Interviewer: The target is a resolvase-like protein from Nocardia: MSDAIVLEGIAIGYLRTDVSGDSFDLHKAAIEHLAKRWGYDVKEIVLADEHTPEPIEYLKAIARVSKADAVFTLSARHFDGCTVPADLIAVCDVVTVADKQTFARQIPSPFEFRSVTPPNKETK

The starting nanobody, numbered sequentially along its chain: QVQLQESGGGLVQAGGSLRLSCAASGSGVVIVSMGWYRQAPGKQRELLASITGSGRTKYADSVKDRFTISRDNAKNTVYLQINSLKPEDTAVYYCNSRVVGLSYRLEEYWGQGTQVTVSS

Designer: Every structure and outcome here is computed, and none is measured.

Interviewer: The first variant is R98W+E107L, in the binder's CDR3. Neither Arg98 nor Glu107 has a steady target contact. What happens?

Designer: The predicted effect is positive, and this becomes the running best. The binder shifts, and its Trp98 and Leu106 both settle against target Pro53, while Leu107 makes no lasting contact. Covering proline's nonpolar ring probably helps, though the two replacements can't be judged separately.

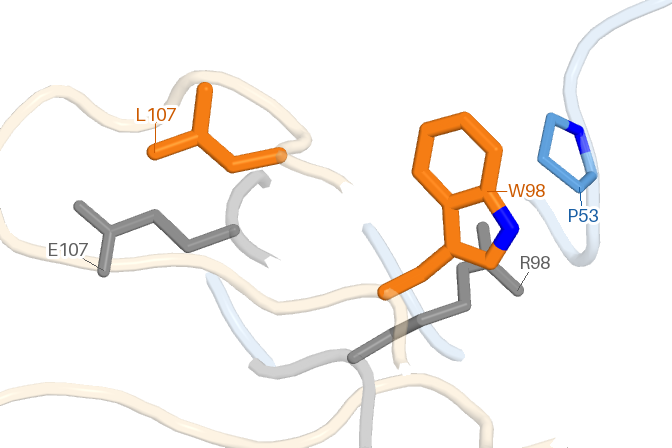
R98W+E107L near target Pro53, with old side chains gray, new ones orange and target residues blue. The close-ups each come from a single predicted structure, whose polar contacts are dashed; the text follows the consensus of the predictions, so the two can differ.

Interviewer: Next is V32I+T52N+G53S. In CDR1, Val32 rests on target Glu57 and Tyr58. In CDR2, Thr52 lies against target Glu54 and Glu57, and Gly53 grazes the latter.

Designer: Together they have a positive predicted effect and carry forward. The binder's Ile32 also reaches target Glu54, Asn52 hydrogen-bonds to that glutamate, and Ser53 to target Glu57. Binder Ser54 gains a bond to target Lys60, while contacts with target Arg64 and Ile62 lapse. Small hydrogen-bond donors seem to suit the two carboxylates.

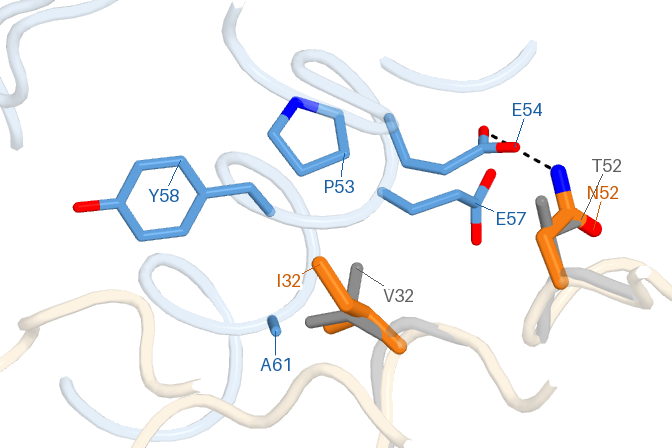
V32I+T52N beside target Glu54, Glu57 and Tyr58.

Interviewer: What about I32T+S54N? The binder's Ile32 touches target Glu54, Glu57 and Tyr58, and its Ser54 hydrogen-bonds to target Glu57 and Lys60.

Designer: The predicted effect is strongly negative, with no reliable placement of the binder. Threonine offers less nonpolar surface, and asparagine may not fit where serine's short hydroxyl group does. Either could be responsible.

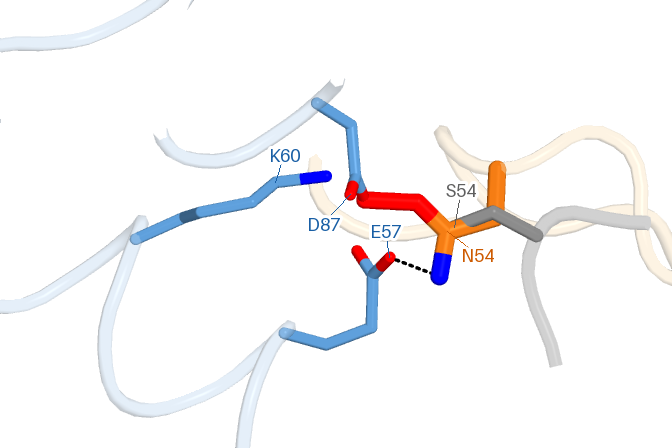
S54N with target Glu57, Lys60 and Asp87.

Interviewer: I32F+L106Q changes that isoleucine again, along with binder Leu106, which sits on target Pro53 and Tyr58.

Designer: This is sharply negative in the prediction, and the binder's position is uncertain. Phenylalanine may crowd its site, while glutamine brings a polar amide to two rings that probably prefer hydrocarbon.

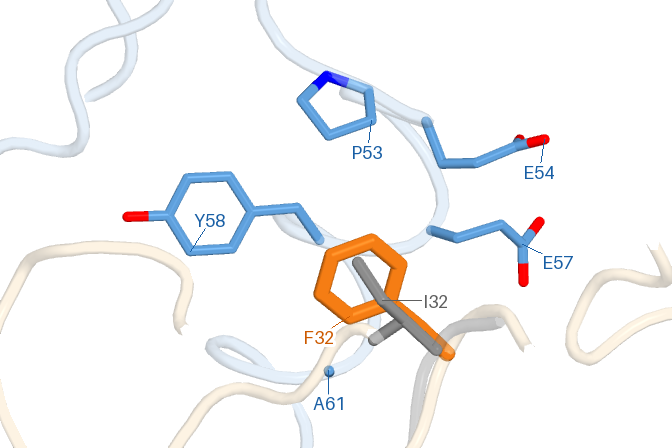
I32F with target Glu54, Glu57 and Tyr58.

Interviewer: And R56Y+Y104Q? Binder Arg56 now has no steady contact. Tyr104, in CDR3, lies against target Glu44, Ile62 and Val65, and its backbone hydrogen-bonds to target Tyr58.

Designer: The predicted effect is negative. The binder's Gln104 keeps only the contact with target Ile62, and its Tyr56 finds no partner. Losing most of the hold at 104 is the likelier cause.

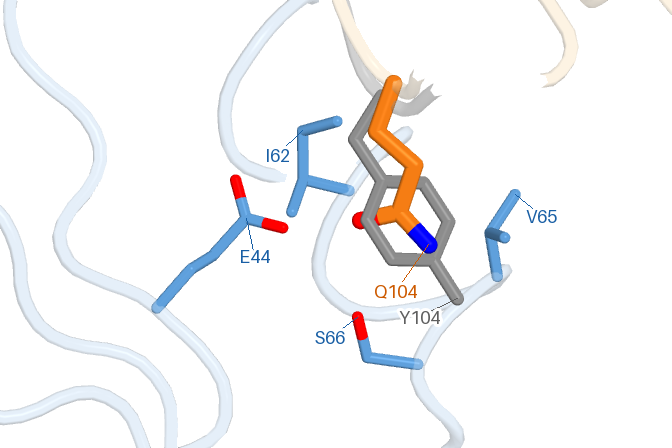
Y104Q with target Glu44, Ile62 and Val65.

Interviewer: How does S53T+L106I fare? Binder Ser53 hydrogen-bonds to target Glu57, and Leu106 covers target Pro53 and Tyr58.

Designer: It has a large negative predicted effect. Both new residues keep those partners, so the contacts don't explain it. Each branches close to the backbone, which might strain its loop.

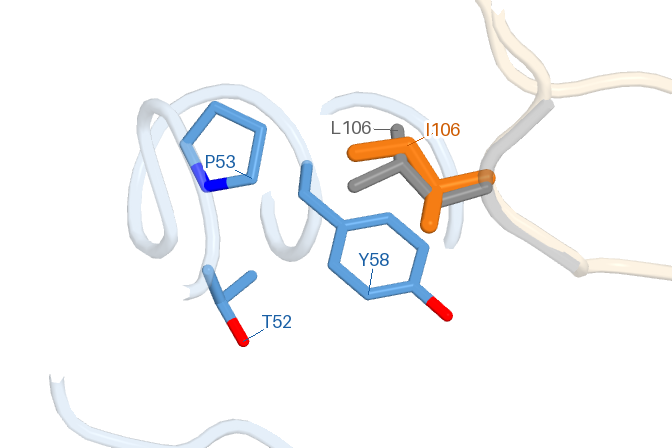
L106I beside target Pro53 and Tyr58.

Interviewer: Take N52R+W98S. The binder's Asn52 bonds to target Glu54 and touches Glu57, while Trp98 leans on target Pro53.

Designer: The prediction turns heavily negative, and no dependable arrangement emerges. Arginine complements glutamate in charge but may be too long here, and serine can't cover a proline as tryptophan does.

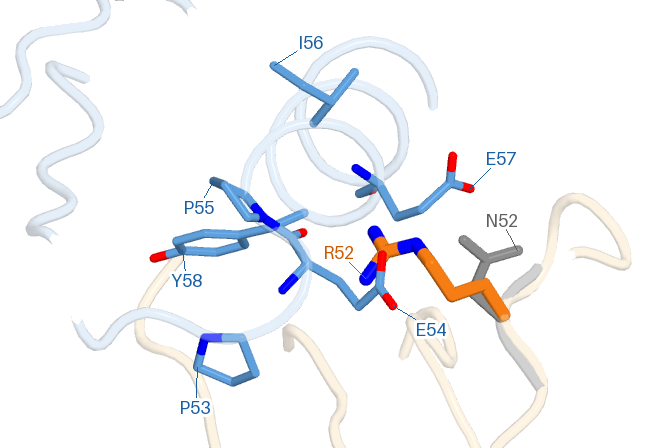
N52R with target Glu54 and Glu57.

Interviewer: In S33P+R105S, binder Ser33 only brushes target Glu54, and binder Arg105 only brushes target Tyr58.

Designer: The predicted effect is very negative, leaving the binder without a convincing position. Such light contacts don't account for that. Proline removes a backbone hydrogen-bond donor and might distort CDR1.

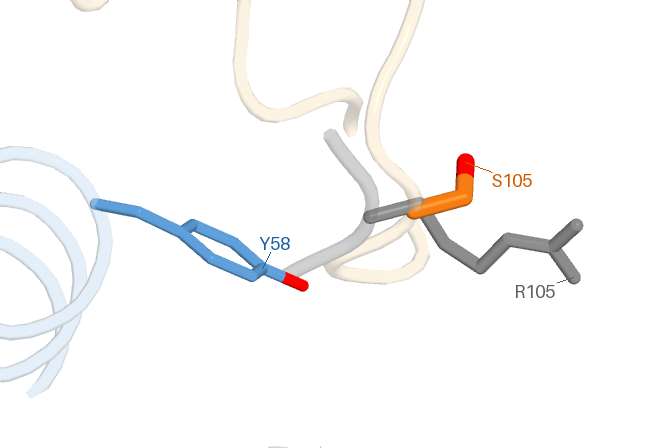
R105S near target Tyr58.

Interviewer: What of S53R+Y104K+L106Y? These binder positions hold, respectively, target Glu57, the patch around Ile62, and Pro53 with Tyr58.

Designer: Strongly negative is the predicted effect, and the binder docks differently. Its Arg53 forms a salt bridge with target Asp93, Lys104 lies by target Gln101 and Phe103, and Tyr106 meets target Trp38 and Tyr40. Changing three anchors at once probably undoes the original fit.

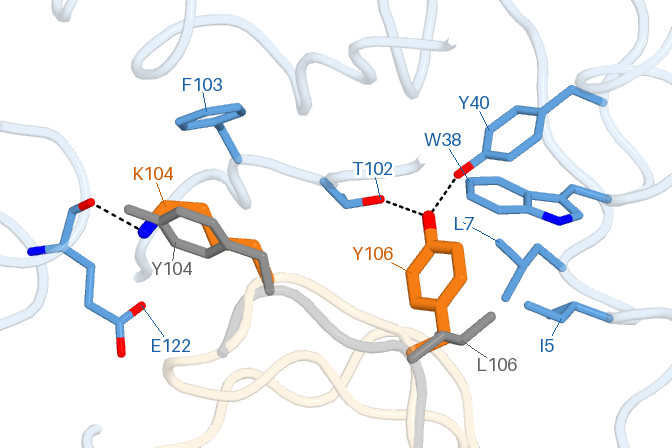
Y104K+L106Y with target Trp38, Tyr40 and Phe103.

Interviewer: Then V30I+N52S+Y104F. Val30, in CDR1, touches target Ala61. Binder Asn52 bonds to target Glu54, and Tyr104 spans target Glu44, Ile62 and Val65.

Designer: The predicted effect is neutral, so the running best stands. The binder's Ile30 and Phe104 keep the old contacts, suggesting that tyrosine's hydroxyl is dispensable. Its Ser52 still touches both nearby glutamates, but the hydrogen bond to target Glu54 disappears, as does binder Ser54's to target Lys60.

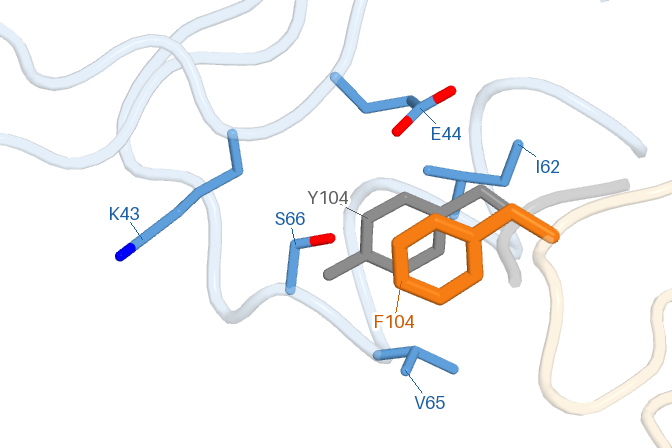
Y104F with target Glu44, Ile62 and Val65.

Interviewer: Consider S53L+R56N+Y104L. Binder Ser53 bonds to target Glu57, Arg56 has no regular partner, and Tyr104 covers the patch around target Ile62.

Designer: That gives a large negative effect in the prediction. Binder Leu104 preserves the tyrosine's contacts and Asn56 stays free, but Leu53 merely skims target Glu57 and Arg64. A bulky, greasy group may sit poorly among those charges.

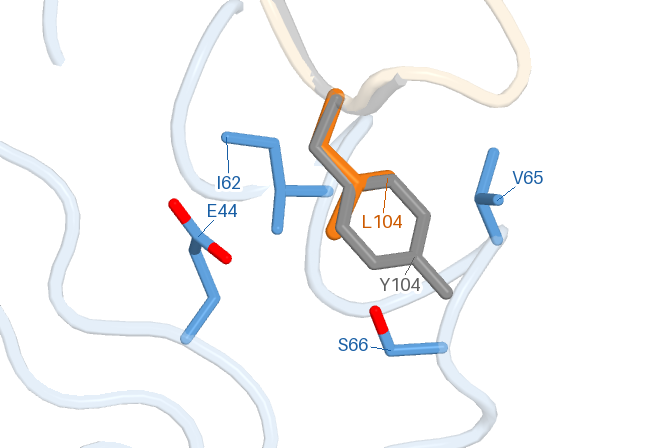
Y104L with target Glu44, Ile62 and Val65.

Interviewer: What does N52S+Y104T+R105G do? The binder's Asn52 bonds to target Glu54, Tyr104 rests around target Ile62, and Arg105 grazes target Tyr58.

Designer: Its predicted effect is deeply negative. Binder Thr104 and Gly105 make no steady contacts, and the bonds to target Glu54 and Lys60 go, though binder Val100 regains target Ile62. Since Ser52 appears in a neutral variant too, I suspect CDR3: threonine is short, and glycine may loosen the loop.

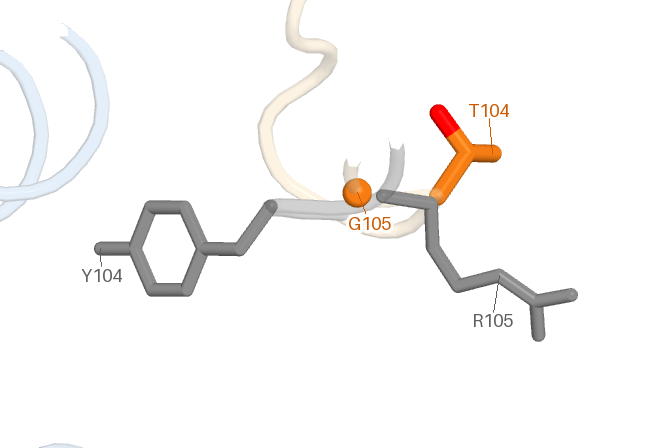
Close-up of Y104T+R105G.

Interviewer: N52Y+L106W replaces the binder's asparagine at target Glu54 and Glu57, and its leucine at target Pro53 and Tyr58.

Designer: The predicted effect is severely negative, and the complex can't be modelled with confidence. Either large ring could overfill its space.

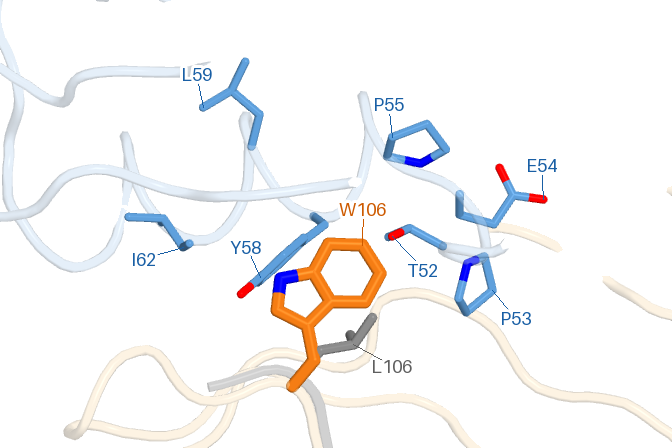
L106W with target Pro53 and Tyr58.

Interviewer: S54G+R56N+K58I is all in CDR2. Binder Ser54 bonds to target Glu57 and Lys60, Arg56 is free, and Lys58 forms a salt bridge with target Glu54.

Designer: This comes out strongly negative in the prediction. The binder shifts, its Gly54 keeps just a backbone bond to target Glu57, and its Ile58 hardly reaches target Glu54. Asn56 remains free. Losing both a hydroxyl and a charge pair probably matters.

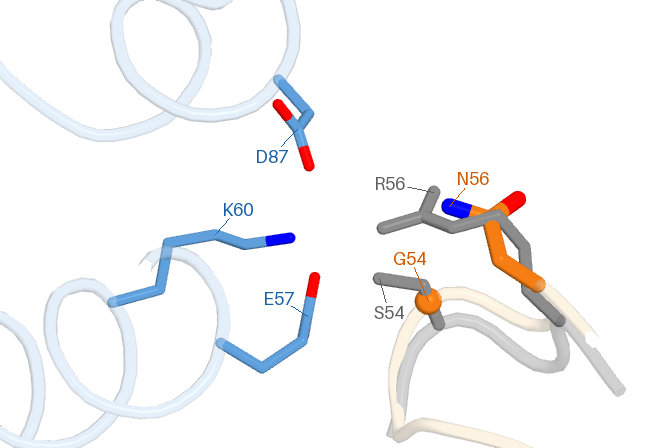
S54G+R56N with target Glu57, Lys60 and Asp87.

Interviewer: And S53P+R56V, replacing the binder's serine bonded to target Glu57 and its unpartnered arginine?

Designer: The predicted effect is essentially nil, and neither is kept. The binder's new proline nestles against target Glu57, and Val56 makes no steady contact. A compact fit at 53 can apparently stand in for the hydrogen bond.

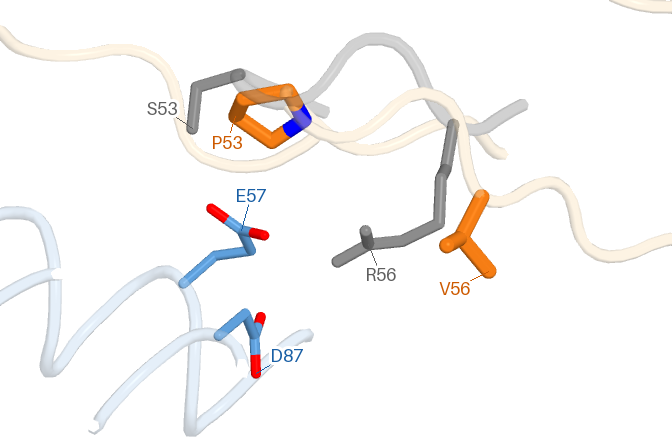
S53P+R56V near target Glu57 and Asp87.

Interviewer: In V30T+I32T+S53R, binder Val30 touches target Ala61, Ile32 touches target Glu54, Glu57 and Tyr58, and Ser53 bonds to target Glu57.

Designer: Here the predicted effect is negative, and the binder moves elsewhere. Its Arg53 pairs with target Asp93 and Glu112, Thr30 bonds to target Gln106, and Thr32 grazes target Leu7. Both variants with Arg53 relocate toward target Asp93, hinting that arginine fits the original site poorly.

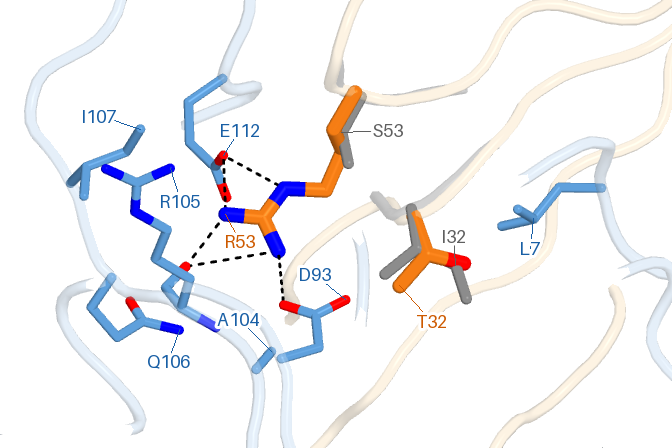
S53R+I32T with target Leu7, Asp93 and Glu112.

Interviewer: What about V30I+Y104R? Binder Val30 rests on target Ala61. Tyr104 lies against target Glu44, Ile62 and Val65, with its backbone bonded to target Tyr58.

Designer: The prediction shows a positive effect, making this the running best. Binder Arg104 keeps the backbone bond and the contact with target Ile62, adding a salt bridge to target Glu44 and a hydrogen bond to Ser66. Binder Ile30 stays on target Ala61, though Ile32 loses target Tyr58 and Val100 loses Ala61. Arginine's hydrocarbon stem and charged tip seem to suit this mixed patch, but Ile30 may contribute.

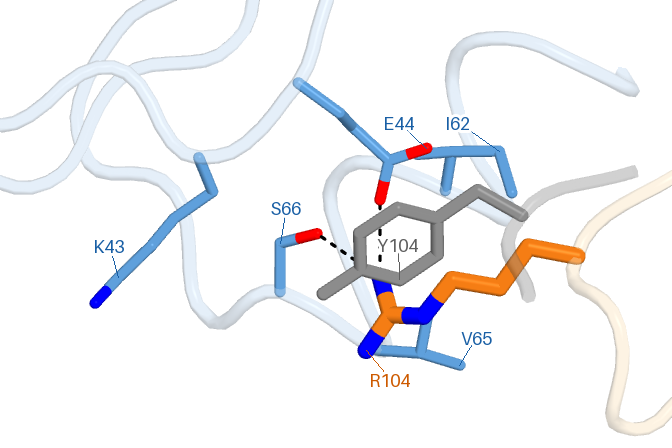
Y104R with target Glu44, Ile62 and Ser66.

Interviewer: Now S53M+S54N. Both binder serines hydrogen-bond to target Glu57, and Ser54 also to target Lys60.

Designer: The predicted effect is strongly negative. Binder Met53 scarcely meets target Glu57, and Asn54 bonds to target Asp87 instead. That one bond probably can't replace the serines' network.

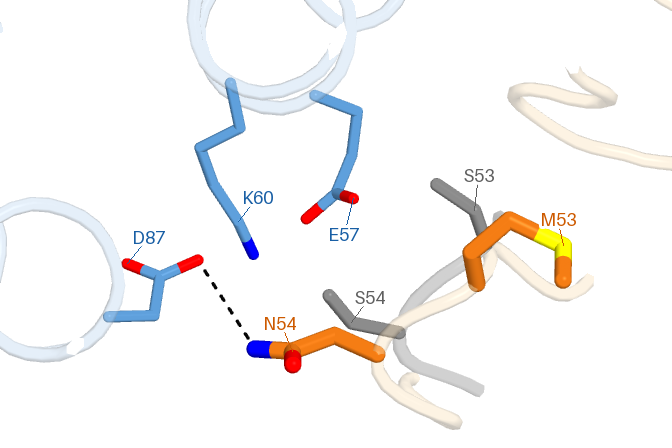
S53M+S54N with target Glu57, Lys60 and Asp87.

Interviewer: Which design is best overall?

Designer: The one combining R98W+E107L, V32I+T52N+G53S and V30I+Y104R. It is predicted to be far better than the start, with a confidently modelled interface: QVQLQESGGGLVQAGGSLRLSCAASGSGVIIISMGWYRQAPGKQRELLASINSSGRTKYADSVKDRFTISRDNAKNTVYLQINSLKPEDTAVYYCNSWVVGLSRRLLEYWGQGTQVTVSS

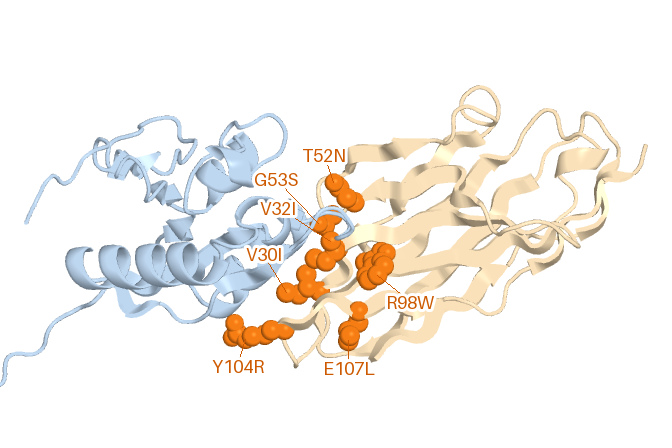
The final complex, with the target pale blue, the binder pale orange and changed side chains as orange spheres.

Interviewer: So what does this target want from a binder?

Designer: The predictions favor compact residues facing target Glu54, Glu57 and Lys60: asparagine at binder position 52 and serines at 53 and 54, with serine at 52 and proline at 53 apparently tolerated. They favor nonpolar cover from binder Trp98, Val100 and Leu106 over target Pro53 and Tyr58, with isoleucines at 30 and 32 against the target helix bearing Glu57 and Ala61. At binder 104, an aromatic ring serves, but the best design has arginine, lying on target Ile62 and reaching Glu44 and Ser66.

They disfavor bulk at binder positions 52 and 53, a short side chain at 104, and replacing Ile32, Ser54 or Leu106. Because replacements always come in groups, these preferences for single positions remain inferences.